# Changing a minibinder against a DNA N-6-adenine-methyltransferase

The surface this binder covers is an exposed β-strand edge, a neighbouring hydrophobic patch, and the helices and loops around them. It belongs to the target, a DNA N-6-adenine-methyltransferase from a circular genetic element. The binder, 89 residues long, lays its first helix over the patch and pairs its fourth strand with the edge.

Target sequence: MSKKDYPRRALGSDDYPSDEWILEMFKGWFDPCPLVPKDELVSNGLNIDWWDKRHIYVNPPYSEPHLWVEKALNELFKANMEGKPYTCVMLLKHDSSTRWFRALHEAGAHLMLISERLSFQTGSPAAFPSLMAVITNASQ

Starting binder sequence: MKYKIEDGKVINTEKGEPVKVNPNVTEEQLRLALEAFLKFVEMHKEFIKNLKSDNTIIITVTDKDGKKYSVKFEIDKDANIKELTIEEL

Co-folded model of the target and the binder:
Amino acid sequence: MSKKDYPRRALGSDDYPSDEWILEMFKGWFDPCPLVPKDELVSNGLNIDWWDKRHIYVNPPYSEPHLWVEKALNELFKANMEGKPYTCVMLLKHDSSTRWFRALHEAGAHLMLISERLSFQTGSPAAFPSLMAVITNASQ
Amino acid sequence: MKYKIEDGKVINTEKGEPVKVNPNVTEEQLRLALEAFLKFVEMHKEFIKNLKSDNTIIITVTDKDGKKYSVKFEIDKDANIKELTIEEL
Repeated sequence: MSKKDYPRRALGSDDYPSDEWILEMFKGWFDPCPLVPKDELVSNGLNIDWWDKRHIYVNPPYSEPHLWVEKALNELFKANMEGKPYTCVMLLKHDSSTRWFRALHEAGAHLMLISERLSFQTGSPAAFPSLMAVITNASQ
Repeated sequence: MKYKIEDGKVINTEKGEPVKVNPNVTEEQLRLALEAFLKFVEMHKEFIKNLKSDNTIIITVTDKDGKKYSVKFEIDKDANIKELTIEEL
């Protein structure tokens, strides 16, 4: 059965595949956190450059979102220092109580609080709400 | 402009409907918020079109004096502002 080919982690795992309409919208954007890591091999997206990729879409592991938010903001700083355009769209759990949410807010990221529950390709709405954070140096 | 500011009130000129605004905001704060919102919507219009319900958008704006504000927009599925709230960050 083809649905079993796609690894679907239990809620609370690090792997929440983006809904297909989101993937289609960001088709061709740089993905530092590939959808399916091979055989527990974790993508080292934290250890590669994003600053020079212009368009980045990332749906990171949700166990340590602060690392991915910090990375995205550090890469924005590098892009600014190099005079390069940079737009990073990050799909995260909505949790305004965290230090990483505050960091996004204070950095001037645009935040869209998504009222509908995403399914993450499970066929059922997730138990948590999502936000879309846009970290960019494009003029407003 | 799609939104008109008149005596501290905001009107959606396309729908002829008012936008709910929190008290004690200045016209300059409203102009800053609305300009930021319209740029946001233009930048992200395809994403917004895929959402099938009302949503909330939060944008940080900075005035001429460097004072920062958080602006929360409650929008419908067509990105019409129903309510905006401006608070000092």

All structures and binding outcomes here are computed predictions, not experimental measurements. Each round changes the binder and compares the result with the reference, the best design so far.

## Round 1

Q: What does S53Q do in the loop before the fourth strand?

A: It ranks worse. Ser53 hydrogen-bonds to the target's Ser115, whereas glutamine only rests against it, perhaps being too long to place its polar end there. The binder's Ile48 also loses contact with target Met112.

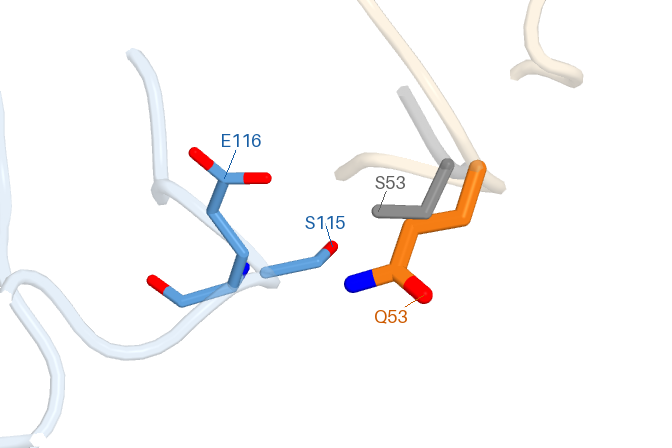
S53Q near target Ser115 and Glu116, with the old side chain gray, the new one orange and target residues blue. Dashes in these pictures mark polar contacts in a single prediction; the text goes by what most predictions agree on, which may be fewer bonds.

## Round 2

Q: How does H44D+F47M fare in the first helix?

A: Predicted binding is far weaker. In the reference, His44 lies against target Val134, and Phe47 against target Trp21, Met25, Met112, Ile114 and Met132. The variant has no reliable modelled pose. Adding a charge and removing a ring could both hurt on this greasy surface, but this round cannot separate them.

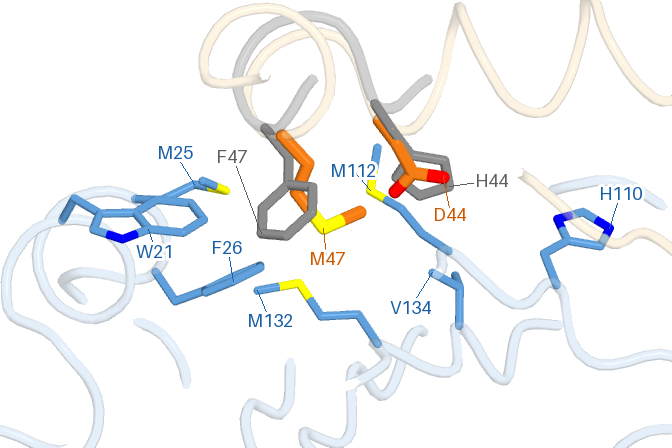
H44D+F47M among target Trp21, Met25, His110, Met112, Met132 and Val134.

## Round 3

Q: What happens with F47Y, which adds a hydroxyl to the ring?

A: The design ranks far worse, and again cannot be placed on the target with confidence. The hydrophobic pocket around Phe47 probably offers the hydroxyl neither room nor a hydrogen-bond partner.

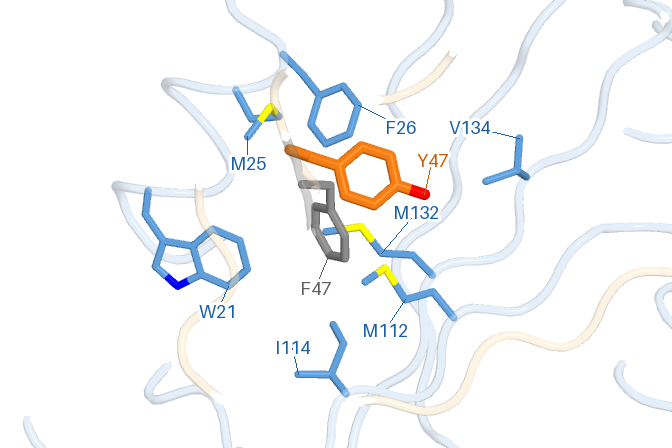
F47Y among target Trp21, Met25, Met112, Ile114 and Met132.

## Round 4

Q: What about F47M alone?

A: Predicted binding is weaker. Methionine keeps target Met25, Met112 and Met132 but loses Trp21 and Ile114, suggesting that a slim chain underfills the pocket. The loss is smaller than in round 2, so H44D likely added to the damage there.

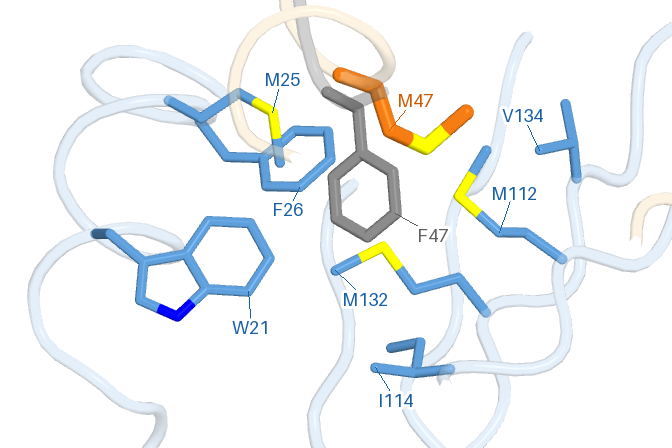
F47M among target Trp21, Met25, Met112, Ile114 and Met132.

## Round 5

Q: What follows from T60V+S70N, in the fourth and fifth strands?

A: The pair ranks worse. Valine keeps Thr60's contact with target Gly108 but lacks the hydroxyl that bonds to the target's His105 backbone. Asn70, like serine, still bonds to His105, while the binder's Ser53 loses its bond to target Ser115. The missing hydroxyl is a plausible cause, though neither change is tested alone.

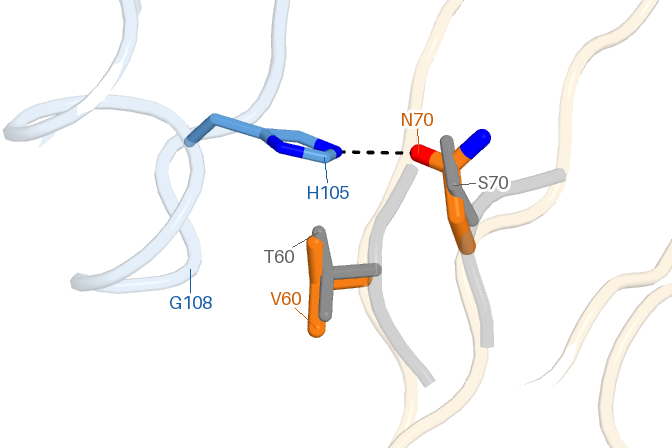
T60V+S70N beside target His105 and Gly108.

## Round 6

Q: How does I57V, one carbon shorter, affect the fourth strand?

A: It ranks better and becomes the reference. Both side chains touch target Met112, but now the binder's Met43 meets target His110, and its His44 hydrogen-bonds to that residue. The smaller valine may let the helix settle differently.

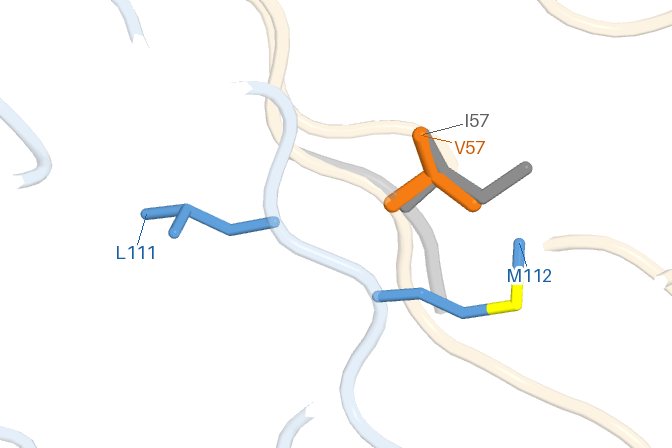
I57V beside target Leu111 and Met112.

## Round 7

Q: What does L89Q do at the binder's C-terminus?

A: The ranking is about the same, so the reference stays. Glutamine keeps leucine's contact with target His105 and bonds to its backbone. Elsewhere, new contacts with target Trp21 and Ile22 may be offset by losses at His110 and Ser115.

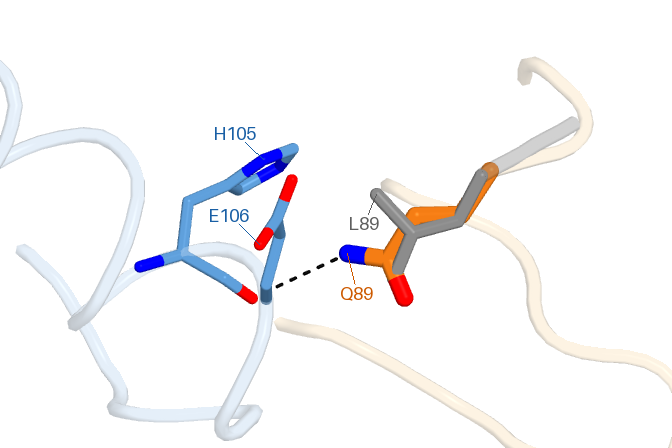
L89Q beside target His105 and Glu106.

## Round 8

Q: What comes of N55S+L89T, in the fourth strand and at the C-terminus?

A: Predicted binding is weaker. Asn55 hydrogen-bonds to the backbone and side chain of target Ser115, which the shorter serine only grazes. Threonine loses Leu89's contact with target His105, and the binder's His44 loses its bond to target His110. Either change could be responsible.

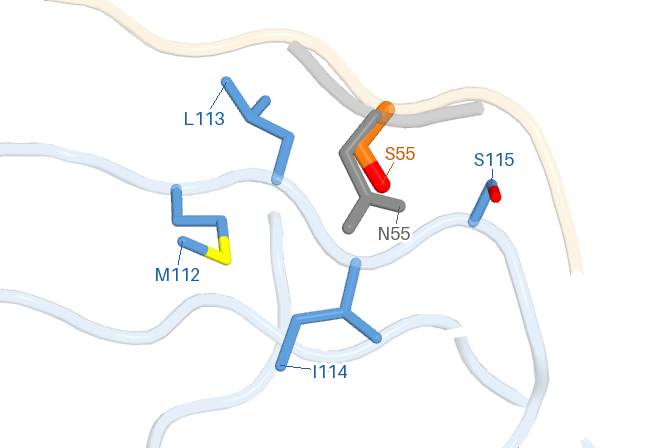
N55S near target Leu113, Ile114 and Ser115.

## Round 9

Q: What is the effect of K39E, a charge reversal in the first helix?

A: Predicted binding is essentially unchanged, and the change is not kept. Lys39 has no stable target contact in this reference, and glutamate only brushes target Ser139 and Gln140. Charge seems to matter little at this rim position.

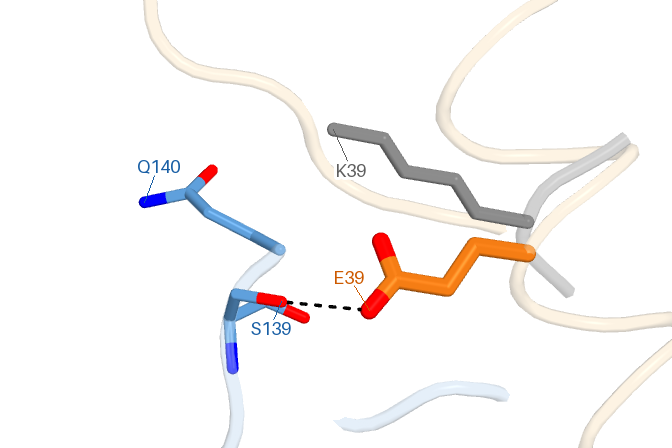
K39E near target Ser139 and Gln140.

## Round 10

Q: How does I59L fare in the fourth strand?

A: Predicted binding is stronger, and Leu59 joins Val57 in the reference. Isoleucine hardly reaches target His110, while leucine sits against it, although the binder's Met43 loses that contact. Branching farther from the backbone probably puts the bulk nearer the ring.

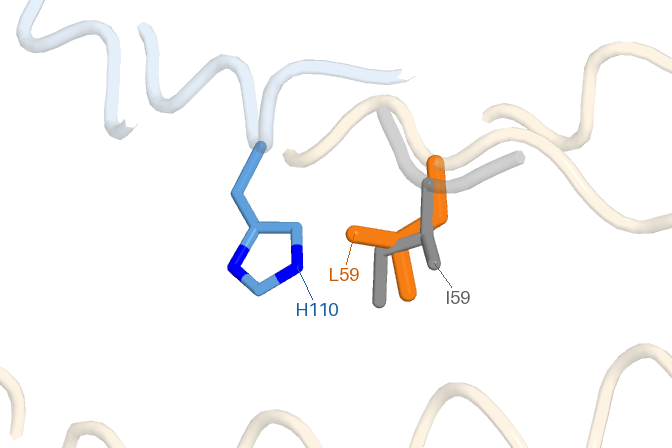
I59L beside target His110.

## Round 11

Q: What does K39E+V57I do?

A: It ranks worse. Glu39 only skims target Ser139, and the larger Ile57 makes less contact with target Met112 than valine does. Since K39E was neutral in round 9, undoing round 6 is the likelier cause.

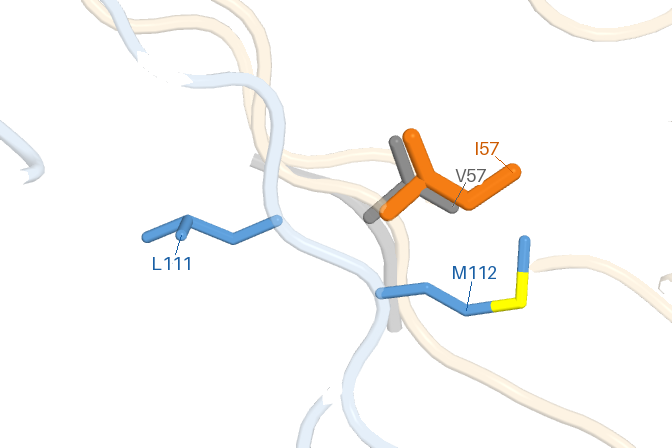
V57I beside target Leu111 and Met112.

## Round 12

Q: What happens with D54E+I58M, in the loop and the fourth strand?

A: The pair ranks better and is carried forward. Position 54 bonds to target Ser115 through its backbone either way. Met58 keeps isoleucine's backbone pairing with target Leu111 and its contacts with Leu111 and His105, and its longer chain also reaches Phe101. The binder's Thr60 gains a bond to His105, while its Asn55 loses one to Ser115. This round alone cannot divide the credit.

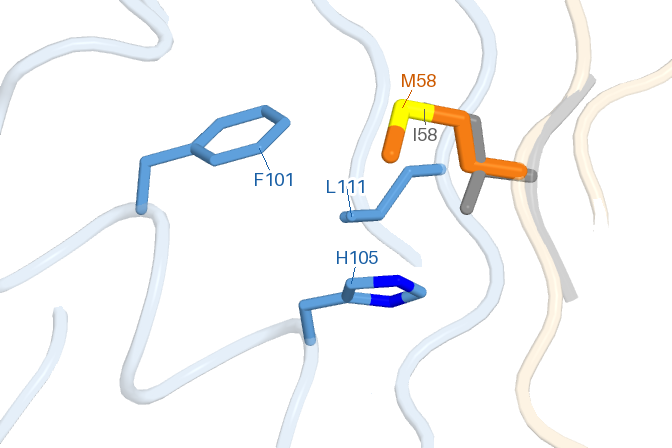
I58M among target Phe101, His105 and Leu111.

## Round 13

Q: How does N50T+L89Y, in the helix and at the C-terminus, compare?

A: Predicted binding is weaker. Threonine touches target Trp21 as asparagine does. Tyr89 keeps leucine's current contact with target Glu106 and adds hydrogen bonds to His105, while the binder's Asn55 loses its bond to the target's Ser115 backbone. The contacts do not clearly explain the decline.

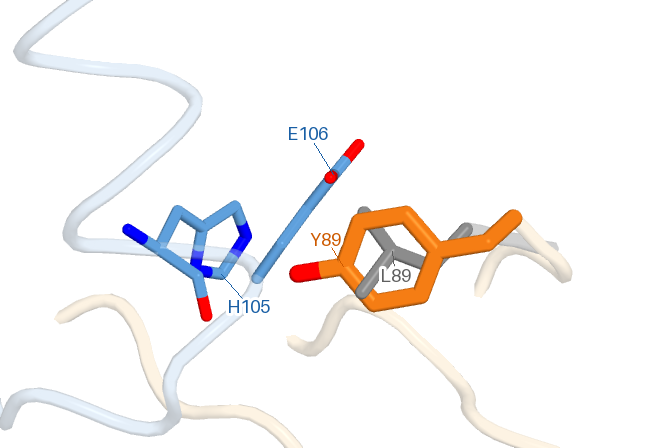
L89Y beside target His105 and Glu106.

## Round 14

Q: What does E54D, restoring the original residue, do alone?

A: It ranks about the same, and Glu54 stays. The bond to target Ser115 comes from the backbone, so either acidic residue can make it. This points to I58M as the source of the gain in round 12.

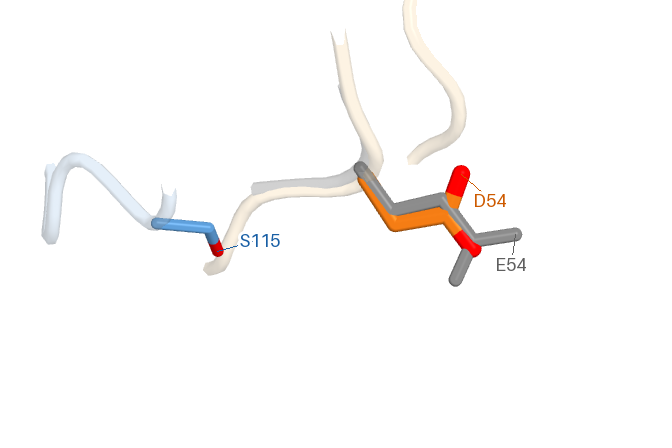
E54D beside target Ser115.

## Round 15

Q: What is the result of K52A in the loop?

A: Predicted binding holds level, and the reference stands. Lys52 lies against target Glu116, which alanine scarcely reaches. Despite the opposite charges, that contact appears dispensable, perhaps because it is exposed to water.

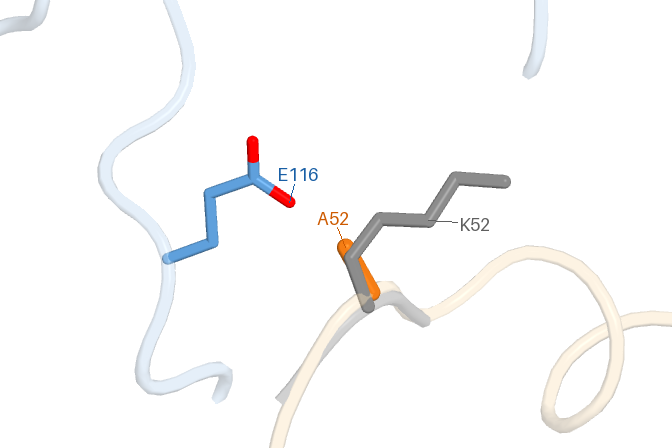
K52A near target Glu116.

## Round 16

Q: How does K39E+M58I fare?

A: It ranks worse. Glu39 gives up lysine's current contact with target Gln140. Ile58 keeps the pairing and packing with target Leu111 but loses Phe101 and His105, and the binder's Thr60 and Ser70 also lose contacts with His105. With K39E neutral earlier, the shorter reach at 58 is the probable cause.

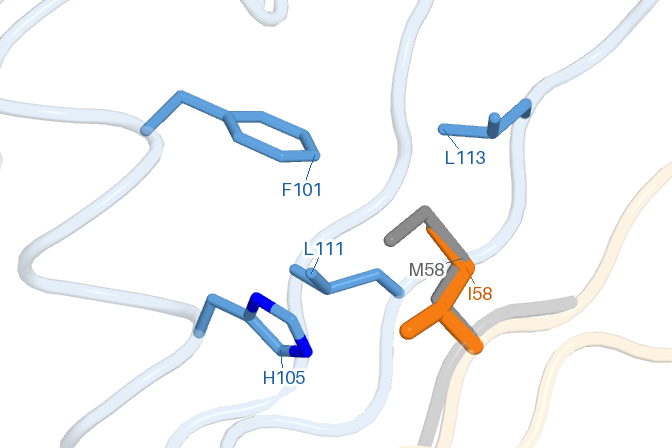
M58I among target Phe101, His105, Leu111 and Leu113.

## Round 17

Q: What about L51A+M58W, in the loop and the fourth strand?

A: The ranking hardly moves, and neither change is kept. Position 51 is marginal to the interface before and after. Tryptophan retains target Phe101 and Leu111, trading His105 for His94 and Leu113. The site seems to accept a large hydrophobic group, although L51A could mask a gain or loss.

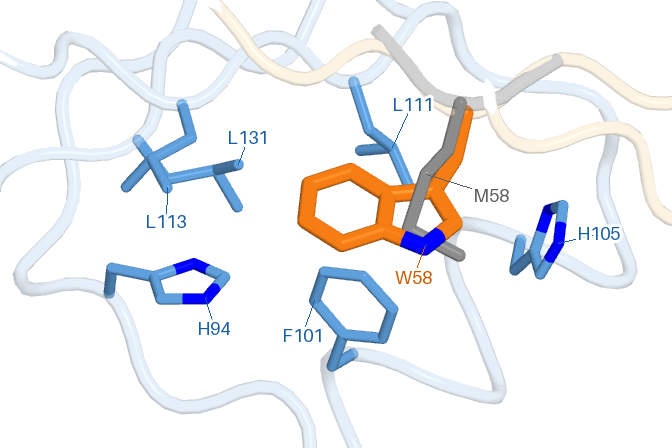
M58W among target His94, Phe101, His105, Leu111 and Leu113.

## Round 18

Q: What does K39E alone do in the present reference?

A: Predicted binding is again about the same, so Lys39 remains. Where lysine rests on target Gln140, glutamate bonds to that residue's backbone and touches Ser139. This neutral result supports attributing the loss in round 16 to M58I.

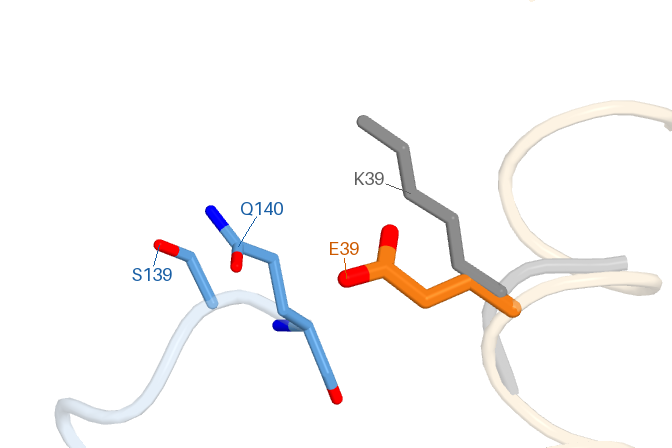
K39E beside target Ser139 and Gln140.

## Round 19

Q: What follows from L59Q in the fourth strand?

A: The design ranks worse. Leucine's packing against target His110 gives way to faint contacts with His105, Ala109 and His110. A polar amide probably covers the ring less well than leucine's nonpolar branch.

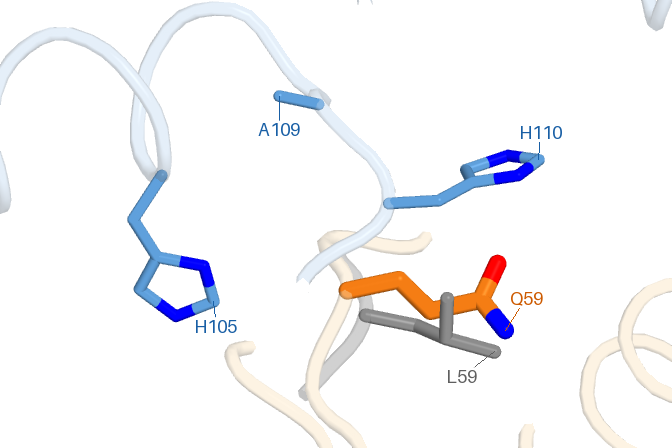
L59Q near target His105, Ala109 and His110.

## The best design

The reference from round 12 is the best overall. It carries D54E+I57V+I58M+I59L, ranks far better than the start, and has a confidently predicted interface.

Final binder sequence: MKYKIEDGKVINTEKGEPVKVNPNVTEEQLRLALEAFLKFVEMHKEFIKNLKSENTVMLTVTDKDGKKYSVKFEIDKDANIKELTIEEL

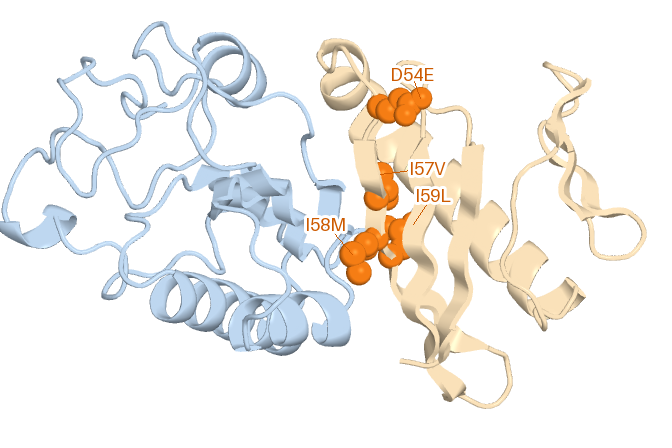
The final complex, with the target pale blue, the binder pale orange and side chains that differ from the start as orange spheres.

## What this target wants from a binder

The predictions favor phenylalanine at binder position 47, in the pocket formed by target Trp21, Met25, Met112, Ile114 and Met132. Binder Phe40 and His44 flank it, against target His110, Met112 and Val134.

They also favor a closely fitted strand, with binder Thr56 and Met58 pairing through their backbones with target Leu113 and Leu111. Position 57 does better with the smaller valine, 58 with a hydrophobic side chain long enough to reach target Phe101, and 59 with leucine against target His110.

At the ends of that strand, the modelled interface uses small polar groups: binder Ser53 and Asn55 toward target Ser115, and binder Thr60 and Ser70 toward target His105. Of these, only Ser53 is tested alone. Binder positions 39, 52 and 54 tolerate the changes tried, and extra hydrogen bonds from 39 or 89 bring no predicted gain.

The predictions argue against tyrosine or methionine at 47, glutamine at 53 or 59, isoleucine at 57, 58 or 59, and probably aspartate at 44.